# Reading a nanobody interface on an MmcQ/YjbR family protein

The nanobody covered a surface of loops, strands and a short stretch of helix, where acidic side chains lay among hydrophobic ones. This surface belonged to the target, an MmcQ/YjbR family DNA-binding protein from Bacteroidota. All structures and binding outcomes here were computed rather than measured.

Target sequence: MNIEEAREYCLSLKNVTECFPFDDVSLVFKVEGKMFLLLPLDTVEPCVSLKCSTDYIEDLRERYMAVEGAWHFNKKYWNTIYLDRDMPDSEIKHWIHHSYREVIAKLPKKIREAYENE

Starting binder: EVQLVESGGGLVQPGGSLRLSCAASGFTINRNSIIGWVRRAPGKGEELVARLVLRLSFTSYADSVKGRFTISADISKNTAYLQMNSLRVEDTAVYYCARYVKTGSPPHKAEKYWGQGTLVTVSS

In silico complex, binder last:
Amino acid sequence: MNIEEAREYCLSLKNVTECFPFDDVSLVFKVEGKMFLLLPLDTVEPCVSLKCSTDYIEDLRERYMAVEGAWHFNKKYWNTIYLDRDMPDSEIKHWIHHSYREVIAKLPKKIREAYENE
Amino acid sequence: EVQLVESGGGLVQPGGSLRLSCAASGFTINRNSIIGWVRRAPGKGEELVARLVLRLSFTSYADSVKGRFTISADISKNTAYLQMNSLRVEDTAVYYCARYVKTGSPPHKAEKYWGQGTLVTVSS
């Protein structure tokens, strides 16, 4: 998967916006004002940092060379996935969607209801 | 030798327009390029006013200039541009063309290269 495909998939999700809140080259995707993915535009090796349930986060790091703890975020909740290593594109999309859902799960119930079919 | 040469600055009245140019040499502006325009007013820090990510066909602007400024590039001329419309006194600054060079993994701050700048003065 490349960074263009990763960006396109993020933007295909309901009510996703993009911005640069940290620096000039780190593209951030948000839902309801909450970050669920960071896409650095300036790395030699393409990667994303995303939120992951504590149920899966360590298992993914053990199963895939593509997965490690995120550099700039709490490693308890955030993984970095390298897009060109051993994880298939369909599974990368699964974990992007998982991050989106994890962020929505922390929102107030009234807001979460808008995303029941997402 | 890698160089970025800004030009097109000058004195302009409020409401006027200028087009800045950034001629690149020693490297090629291509689909992997990330180009920015940065300004510095006297006694103030650096502000990124426009960003172009050619690989994504993506542009973004500071809120202070959105709707008035347009960043572009002409790969055949190895040149980037900033079209500045509806200029205000607050736009008075030295404008720099910035190139962001990819660094290694893990994610690190990109190396930023810029030219000597071109002065824009907006005054009645």

Numbering runs sequentially along each chain, not by an antibody scheme. Substitutions were always in the binder, whose binding loops are CDR1, CDR2 and CDR3.

## 1. Arg55 to Leu, Leu56 to Ile

In CDR2, Arg55 lay against target Ile3, and Leu56 against target Ile3, Glu4 and Arg7. Introduced into the starting binder, leucine and isoleucine were a predicted setback. The complex could not be modelled reliably, leaving the cause open. The start remained the current lead.

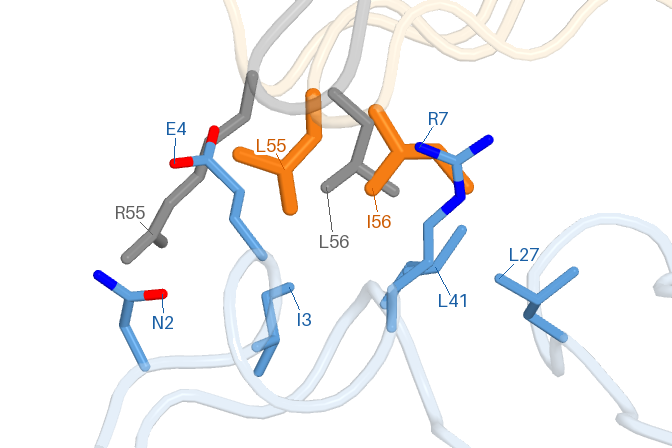
Arg55 to Leu and Leu56 to Ile near target Ile3, Glu4 and Arg7, with old side chains gray, new ones orange and target residues blue. The close-ups each come from a single predicted structure, whose polar contacts are dashed; a bond that most other predictions lack is treated as absent in the text.

## 2. Ile34 to Val

Ile34 in CDR1 touched target Val25 and Leu41. Once it became valine, the binder was expected to grip more loosely than the current lead. No dependable placement emerged, but valine, one carbon smaller, may have underfilled this hydrophobic patch.

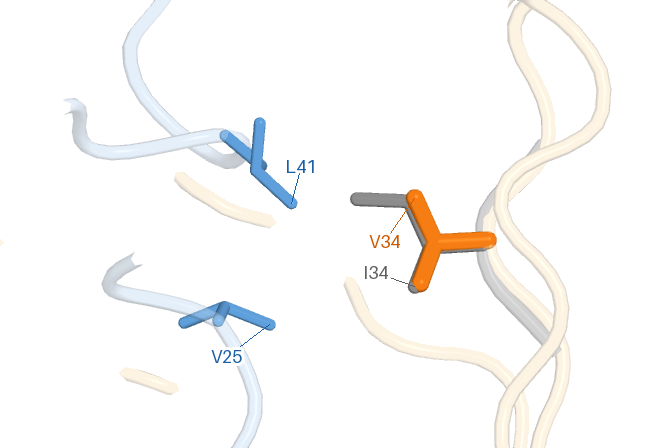
Ile34 to Val, overlaid on the earlier pose, near target Val25 and Leu41.

## 3. Lys102 to Arg, Thr103 to Arg

In CDR3, Lys102 rested against target Asp42, which Thr103 only grazed. The prediction for two arginines was a gain in affinity, and this design became the current lead.

Arg102 kept the Asp42 contact and binder Ile34 gained one, while Arg103 found no steady partner. Extra positive charge may have suited the acidic loop, though neither substitution was tested alone.

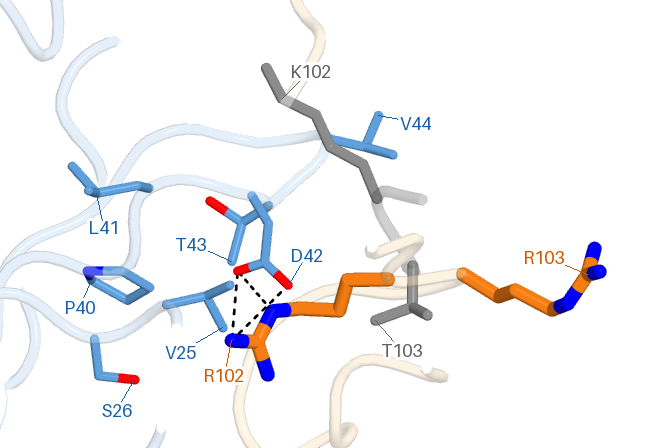
Lys102 to Arg and Thr103 to Arg near target Asp42, Thr43 and Val44.

## 4. Arg51 to Phe, Phe58 to Tyr

Arg51 in CDR2 touched target Phe20 and Asp24, hydrogen-bonding to the latter's backbone. Binder Phe58 met target Arg7, Glu18 and Phe20. Together, the substitutions were a large setback for predicted binding. No reliable complex emerged, but phenylalanine's side chain could not have supplied arginine's hydrogen bond.

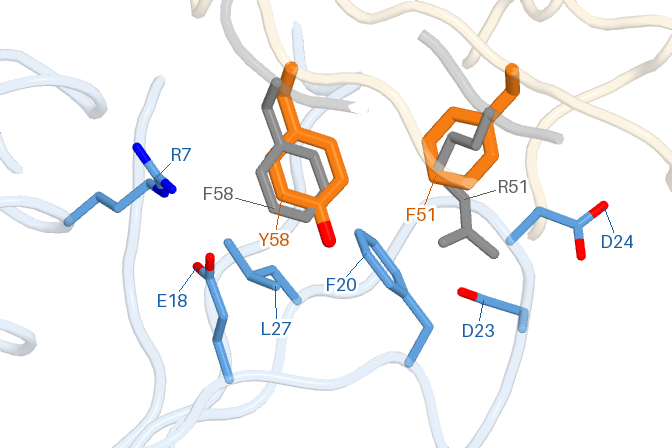
Arg51 to Phe and Phe58 to Tyr near target Arg7, Phe20 and Asp24.

## 5. Arg51 to Thr, Ala110 to Met

Arg51 spanned target Phe20 and Asp24, while Ala110 in CDR3 brushed target Val25 and Asp42. With threonine and methionine in place, the expected grip was far looser. The binder's position was uncertain, though threonine was probably too short to replace arginine.

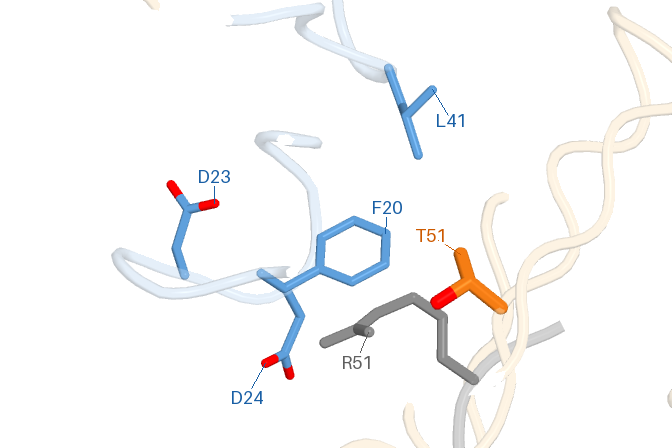
Arg51 to Thr near target Phe20 and Asp24.

## 6. Arg51 to Val, Arg55 to Asn

Arg51 bonded to the backbone of target Asp24, and Arg55 leaned on target Ile3 and Glu4. The computed verdict on replacing both was a loss in affinity.

Val51 scarcely reached Asp24, and Asn55 had no stable contact. New contacts, binder Phe58 with target Leu27 and binder Ser60 with target Phe20, apparently did not compensate.

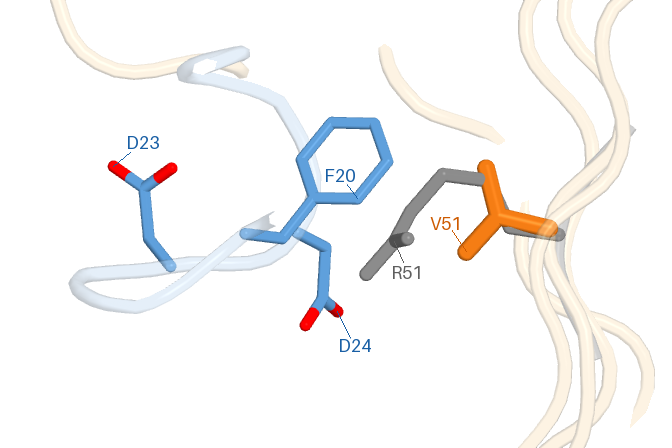
Arg51 to Val near target Phe20, Asp23 and Asp24.

## 7. Arg51 to Tyr

Here only Arg51, the partner of target Phe20 and Asp24, changed. Introduced alone, tyrosine was a large predicted setback. Although it gave no trustworthy pose, this design isolated the position, suggesting that the acidic loop favored a long, positively charged hydrogen-bond donor.

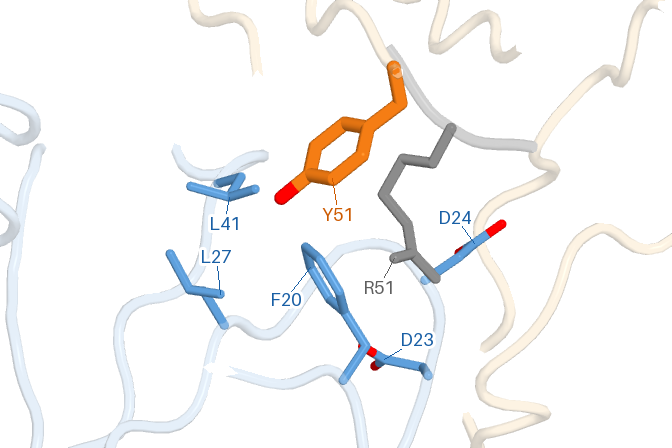
Arg51 to Tyr near target Phe20, Asp24 and Leu27.

## 8. Leu56 to Arg, Phe58 to Tyr

Leu56 sat against the target helix at Ile3, Glu4 and Arg7, and Phe58 against target Arg7, Glu18 and Phe20. Once both were replaced, the modelled grip was far looser. The pose was unresolved, but a positive charge near target Arg7 may have been unwelcome.

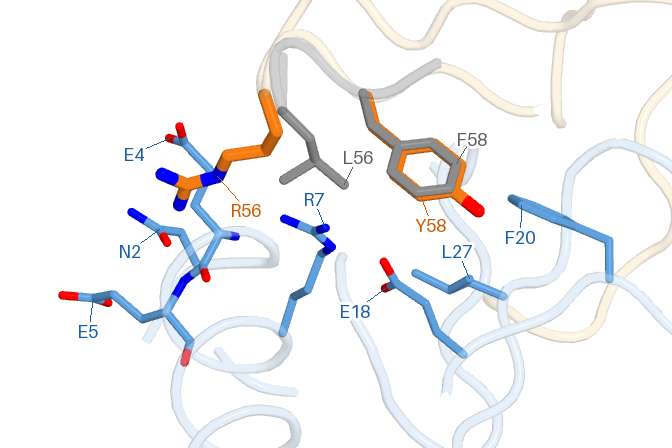
Leu56 to Arg and Phe58 to Tyr, overlaid on the earlier pose, near target Glu4, Arg7 and Phe20.

## 9. Pro107 to Arg

Pro107 in CDR3 lay against target Trp71, its backbone hydrogen-bonded to target His72. The prediction for arginine was a large gain in affinity, making this the current lead.

Arg107 kept both interactions, so its contacts did not explain the gain. Removing proline's ring may have let the loop settle more favorably.

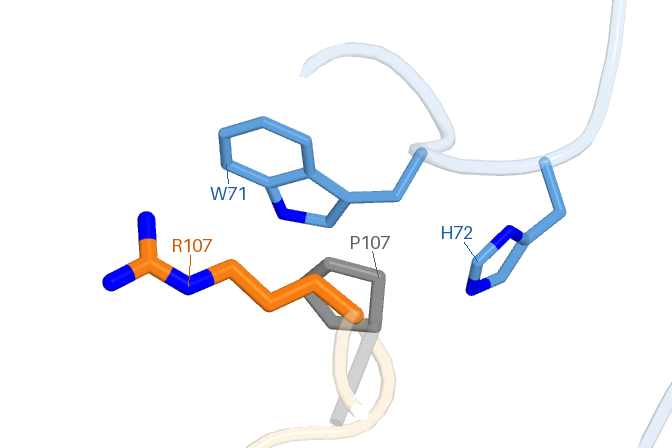
Pro107 to Arg near target Trp71 and His72.

## 10. Leu56 to His, Arg102 to Val

Leu56 now touched target Leu41 as well as the helix, while Arg102 touched target Val44 and hydrogen-bonded to its backbone. Histidine and valine together were a large setback for computed binding.

His56 reached only target Ile3, and Val102 met target Thr43 and Val44 without the hydrogen bond. Binder Ile34, Arg51 and Arg55 also lost contacts, suggesting a wider disturbance from either substitution or both.

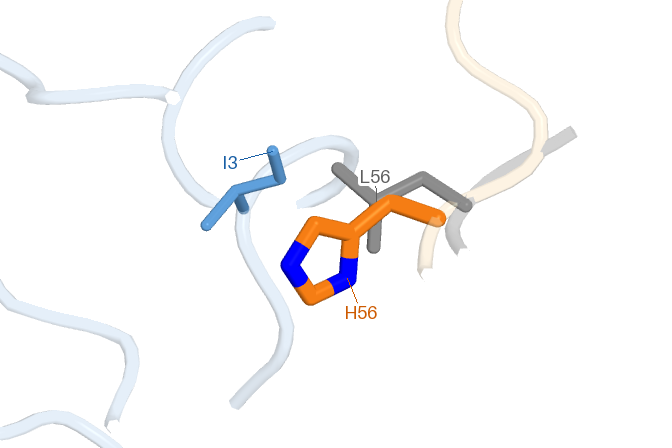
Leu56 to His near target Ile3, with the old binder overlaid on the new pose.

## 11. Arg51 to Asn, Arg102 to Phe

Both arginines donated hydrogen bonds to the target backbone, at Asp24 and Val44 respectively. With asparagine and phenylalanine instead, the binder was predicted to hold far more loosely. It could not be placed with confidence, so loss of those bonds was only a plausible cause.

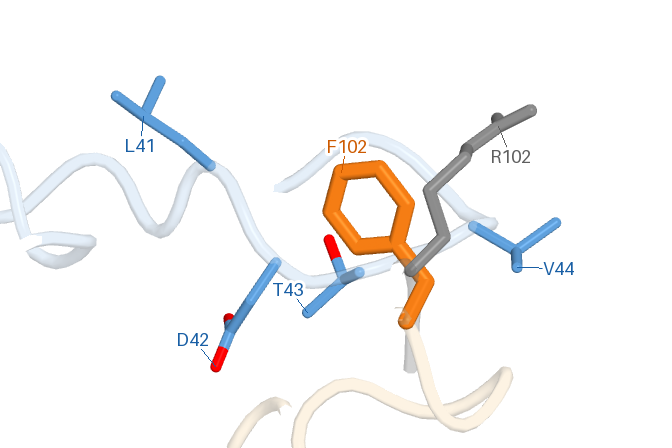
Arg102 to Phe near target Asp42, Thr43 and Val44.

## 12. Arg107 to Gly

Arg107 touched target Trp71 and bonded through its backbone to target His72. The prediction for glycine was no real difference, and the current lead kept arginine.

Gly107 preserved the backbone bond, while binder Pro106 took up contact with Trp71. The earlier gain therefore probably owed more to removing proline than to adding arginine.

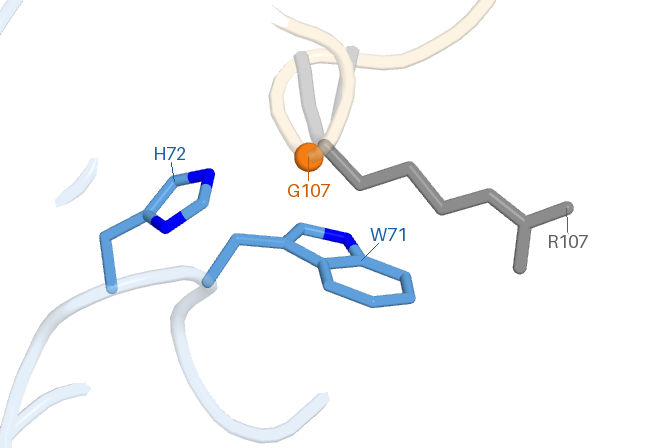
Arg107 to Gly near target Trp71 and His72.

## 13. Leu56 to Arg

Leu56 nestled among target Ile3, Glu4, Arg7 and Leu41. Introduced by itself, arginine was a large predicted setback.

Arg56 touched only Glu4, and binder Ile34, Arg55 and Phe58 lost contacts. The site seemed to need compact hydrophobic bulk despite its charged rim, and this substitution could have accounted for design 8.

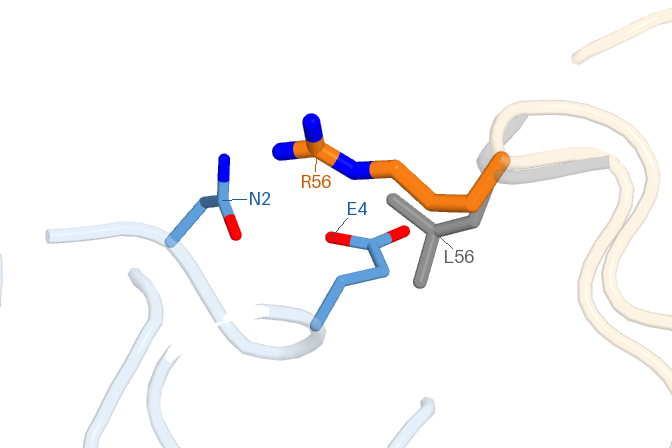
Leu56 to Arg near target Asn2 and Glu4, with the old binder overlaid on the new pose.

## 14. Arg102 to Gln, Arg103 to Asn

Arg102 bonded to target Val44. Arg103 by now touched target Thr43, formed a salt bridge with Asp42, and made backbone-to-backbone hydrogen bonds with Asp42 and Val44. Once both arginines became neutral amides, the expected grip was far looser.

Gln102 merely touched target Asp42, Asn103 kept only its backbone bond to that residue, and binder Arg107 lost its bond to target His72. Charge and reach probably helped seat CDR3, though the two positions were not separated.

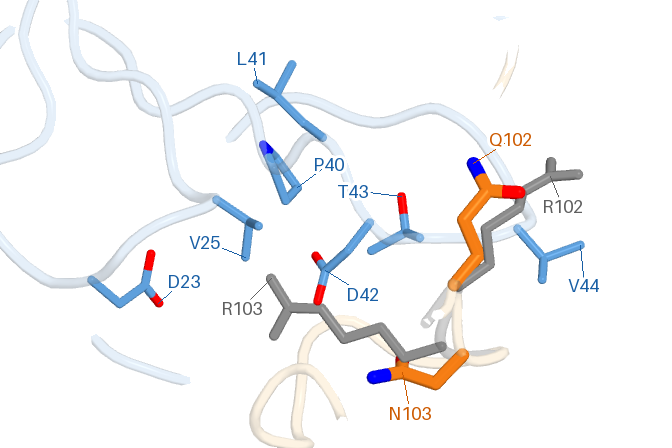
Arg102 to Gln and Arg103 to Asn near target Asp42, Thr43 and Val44.

## 15. Phe58 to Leu, Ala110 to Pro

Phe58 contacted target Arg7 and Phe20, while Ala110 skimmed target Asp23, Val25 and Asp42. The computed verdict on leucine and proline was a gain in affinity, and both entered the current lead.

Leu58 retained the Phe20 contact, and Pro110 settled against Val25. Proline may have added hydrophobic contact and steadied CDR3, but either substitution could have supplied the gain.

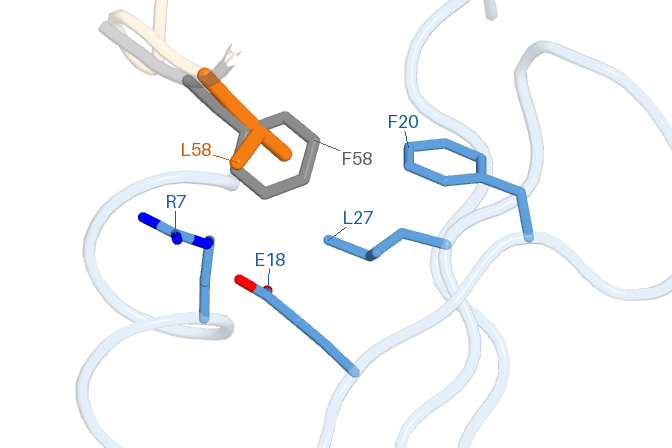
Phe58 to Leu near target Arg7 and Phe20.

## 16. Leu56 to Tyr, Val101 to Leu

Leu56 bridged the target's helix and Leu41, while Val101 in CDR3 hardly reached target Asp42. Together, tyrosine and leucine were a large setback for predicted binding.

Tyr56 met only target Asn2 and Ile3, Leu101 stayed marginal, and binder Ile34 and Arg55 lost contacts. The ring probably fitted poorly where leucine had sat, although it was not tested alone.

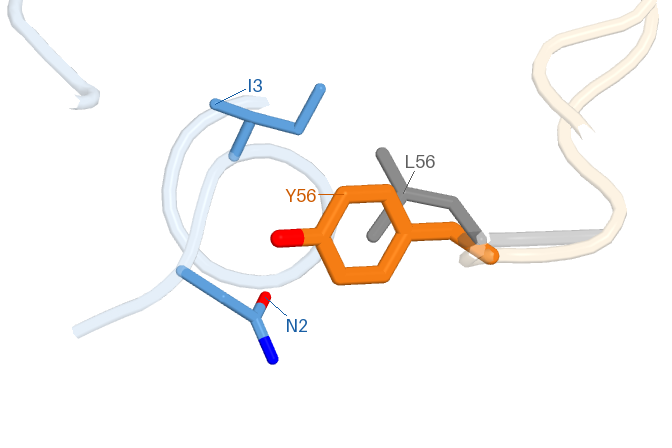
Leu56 to Tyr near target Asn2 and Ile3, with the old binder overlaid on the new pose.

## 17. Val53 to Ser

Val53 in CDR2 rested on target Leu41. Once it became serine, the modelled grip was far looser than the current lead's.

Ser53 only grazed Leu41. Binder Arg51 and Arg102 gained salt bridges to target Asp24 and Asp42 respectively, but binder Arg103 lost its backbone bond to Asp42. The added charge pairs apparently could not replace a small hydrophobic contact.

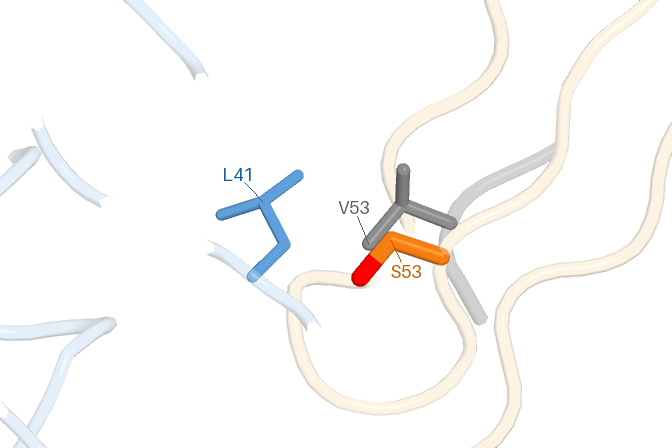
Val53 to Ser near target Leu41.

## What this target wants from a binder

Design 15 was the best overall, with far better predicted binding than the start. It carried Phe58 to Leu, Lys102 to Arg, Thr103 to Arg, Pro107 to Arg and Ala110 to Pro.

Final binder: EVQLVESGGGLVQPGGSLRLSCAASGFTINRNSIIGWVRRAPGKGEELVARLVLRLSLTSYADSVKGRFTISADISKNTAYLQMNSLRVEDTAVYYCARYVRRGSPRHKPEKYWGQGTLVTVSS

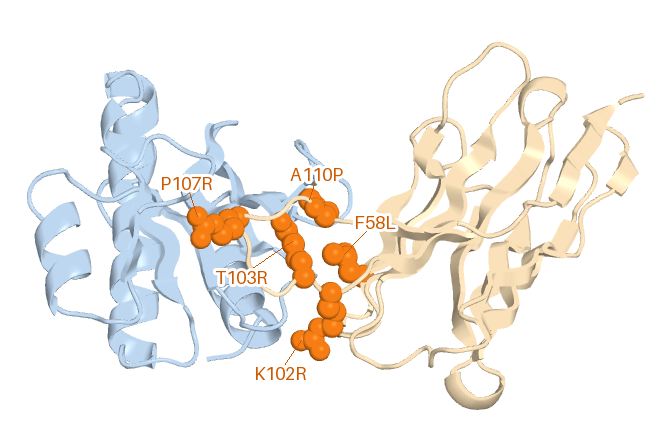
The final complex, with the target pale blue, the binder pale orange and side chains that differ from the start as orange spheres.

The predictions favored aliphatic side chains at binder Ile34, Val53 and Leu56, covering target Val25, Leu41 and the helix. They also favored Leu58 and Pro110 as a pair, against target Phe20 and Val25.

Around this center, they favored long, positive side chains: Arg51 reaching the backbone of target Asp24, and Arg102 with Arg103 along the target loop from Asp42 to Val44. Binder Leu48, Tyr100 and Lys112 also met Asp24 but were never varied. At binder position 107, which bonded through its backbone to target His72, arginine and glycine served about equally.

The predictions argued against replacing Arg51, shortening Ile34, making Val53 polar, putting charged or aromatic residues at position 56, neutralizing positions 102 and 103 together, or keeping proline at position 107.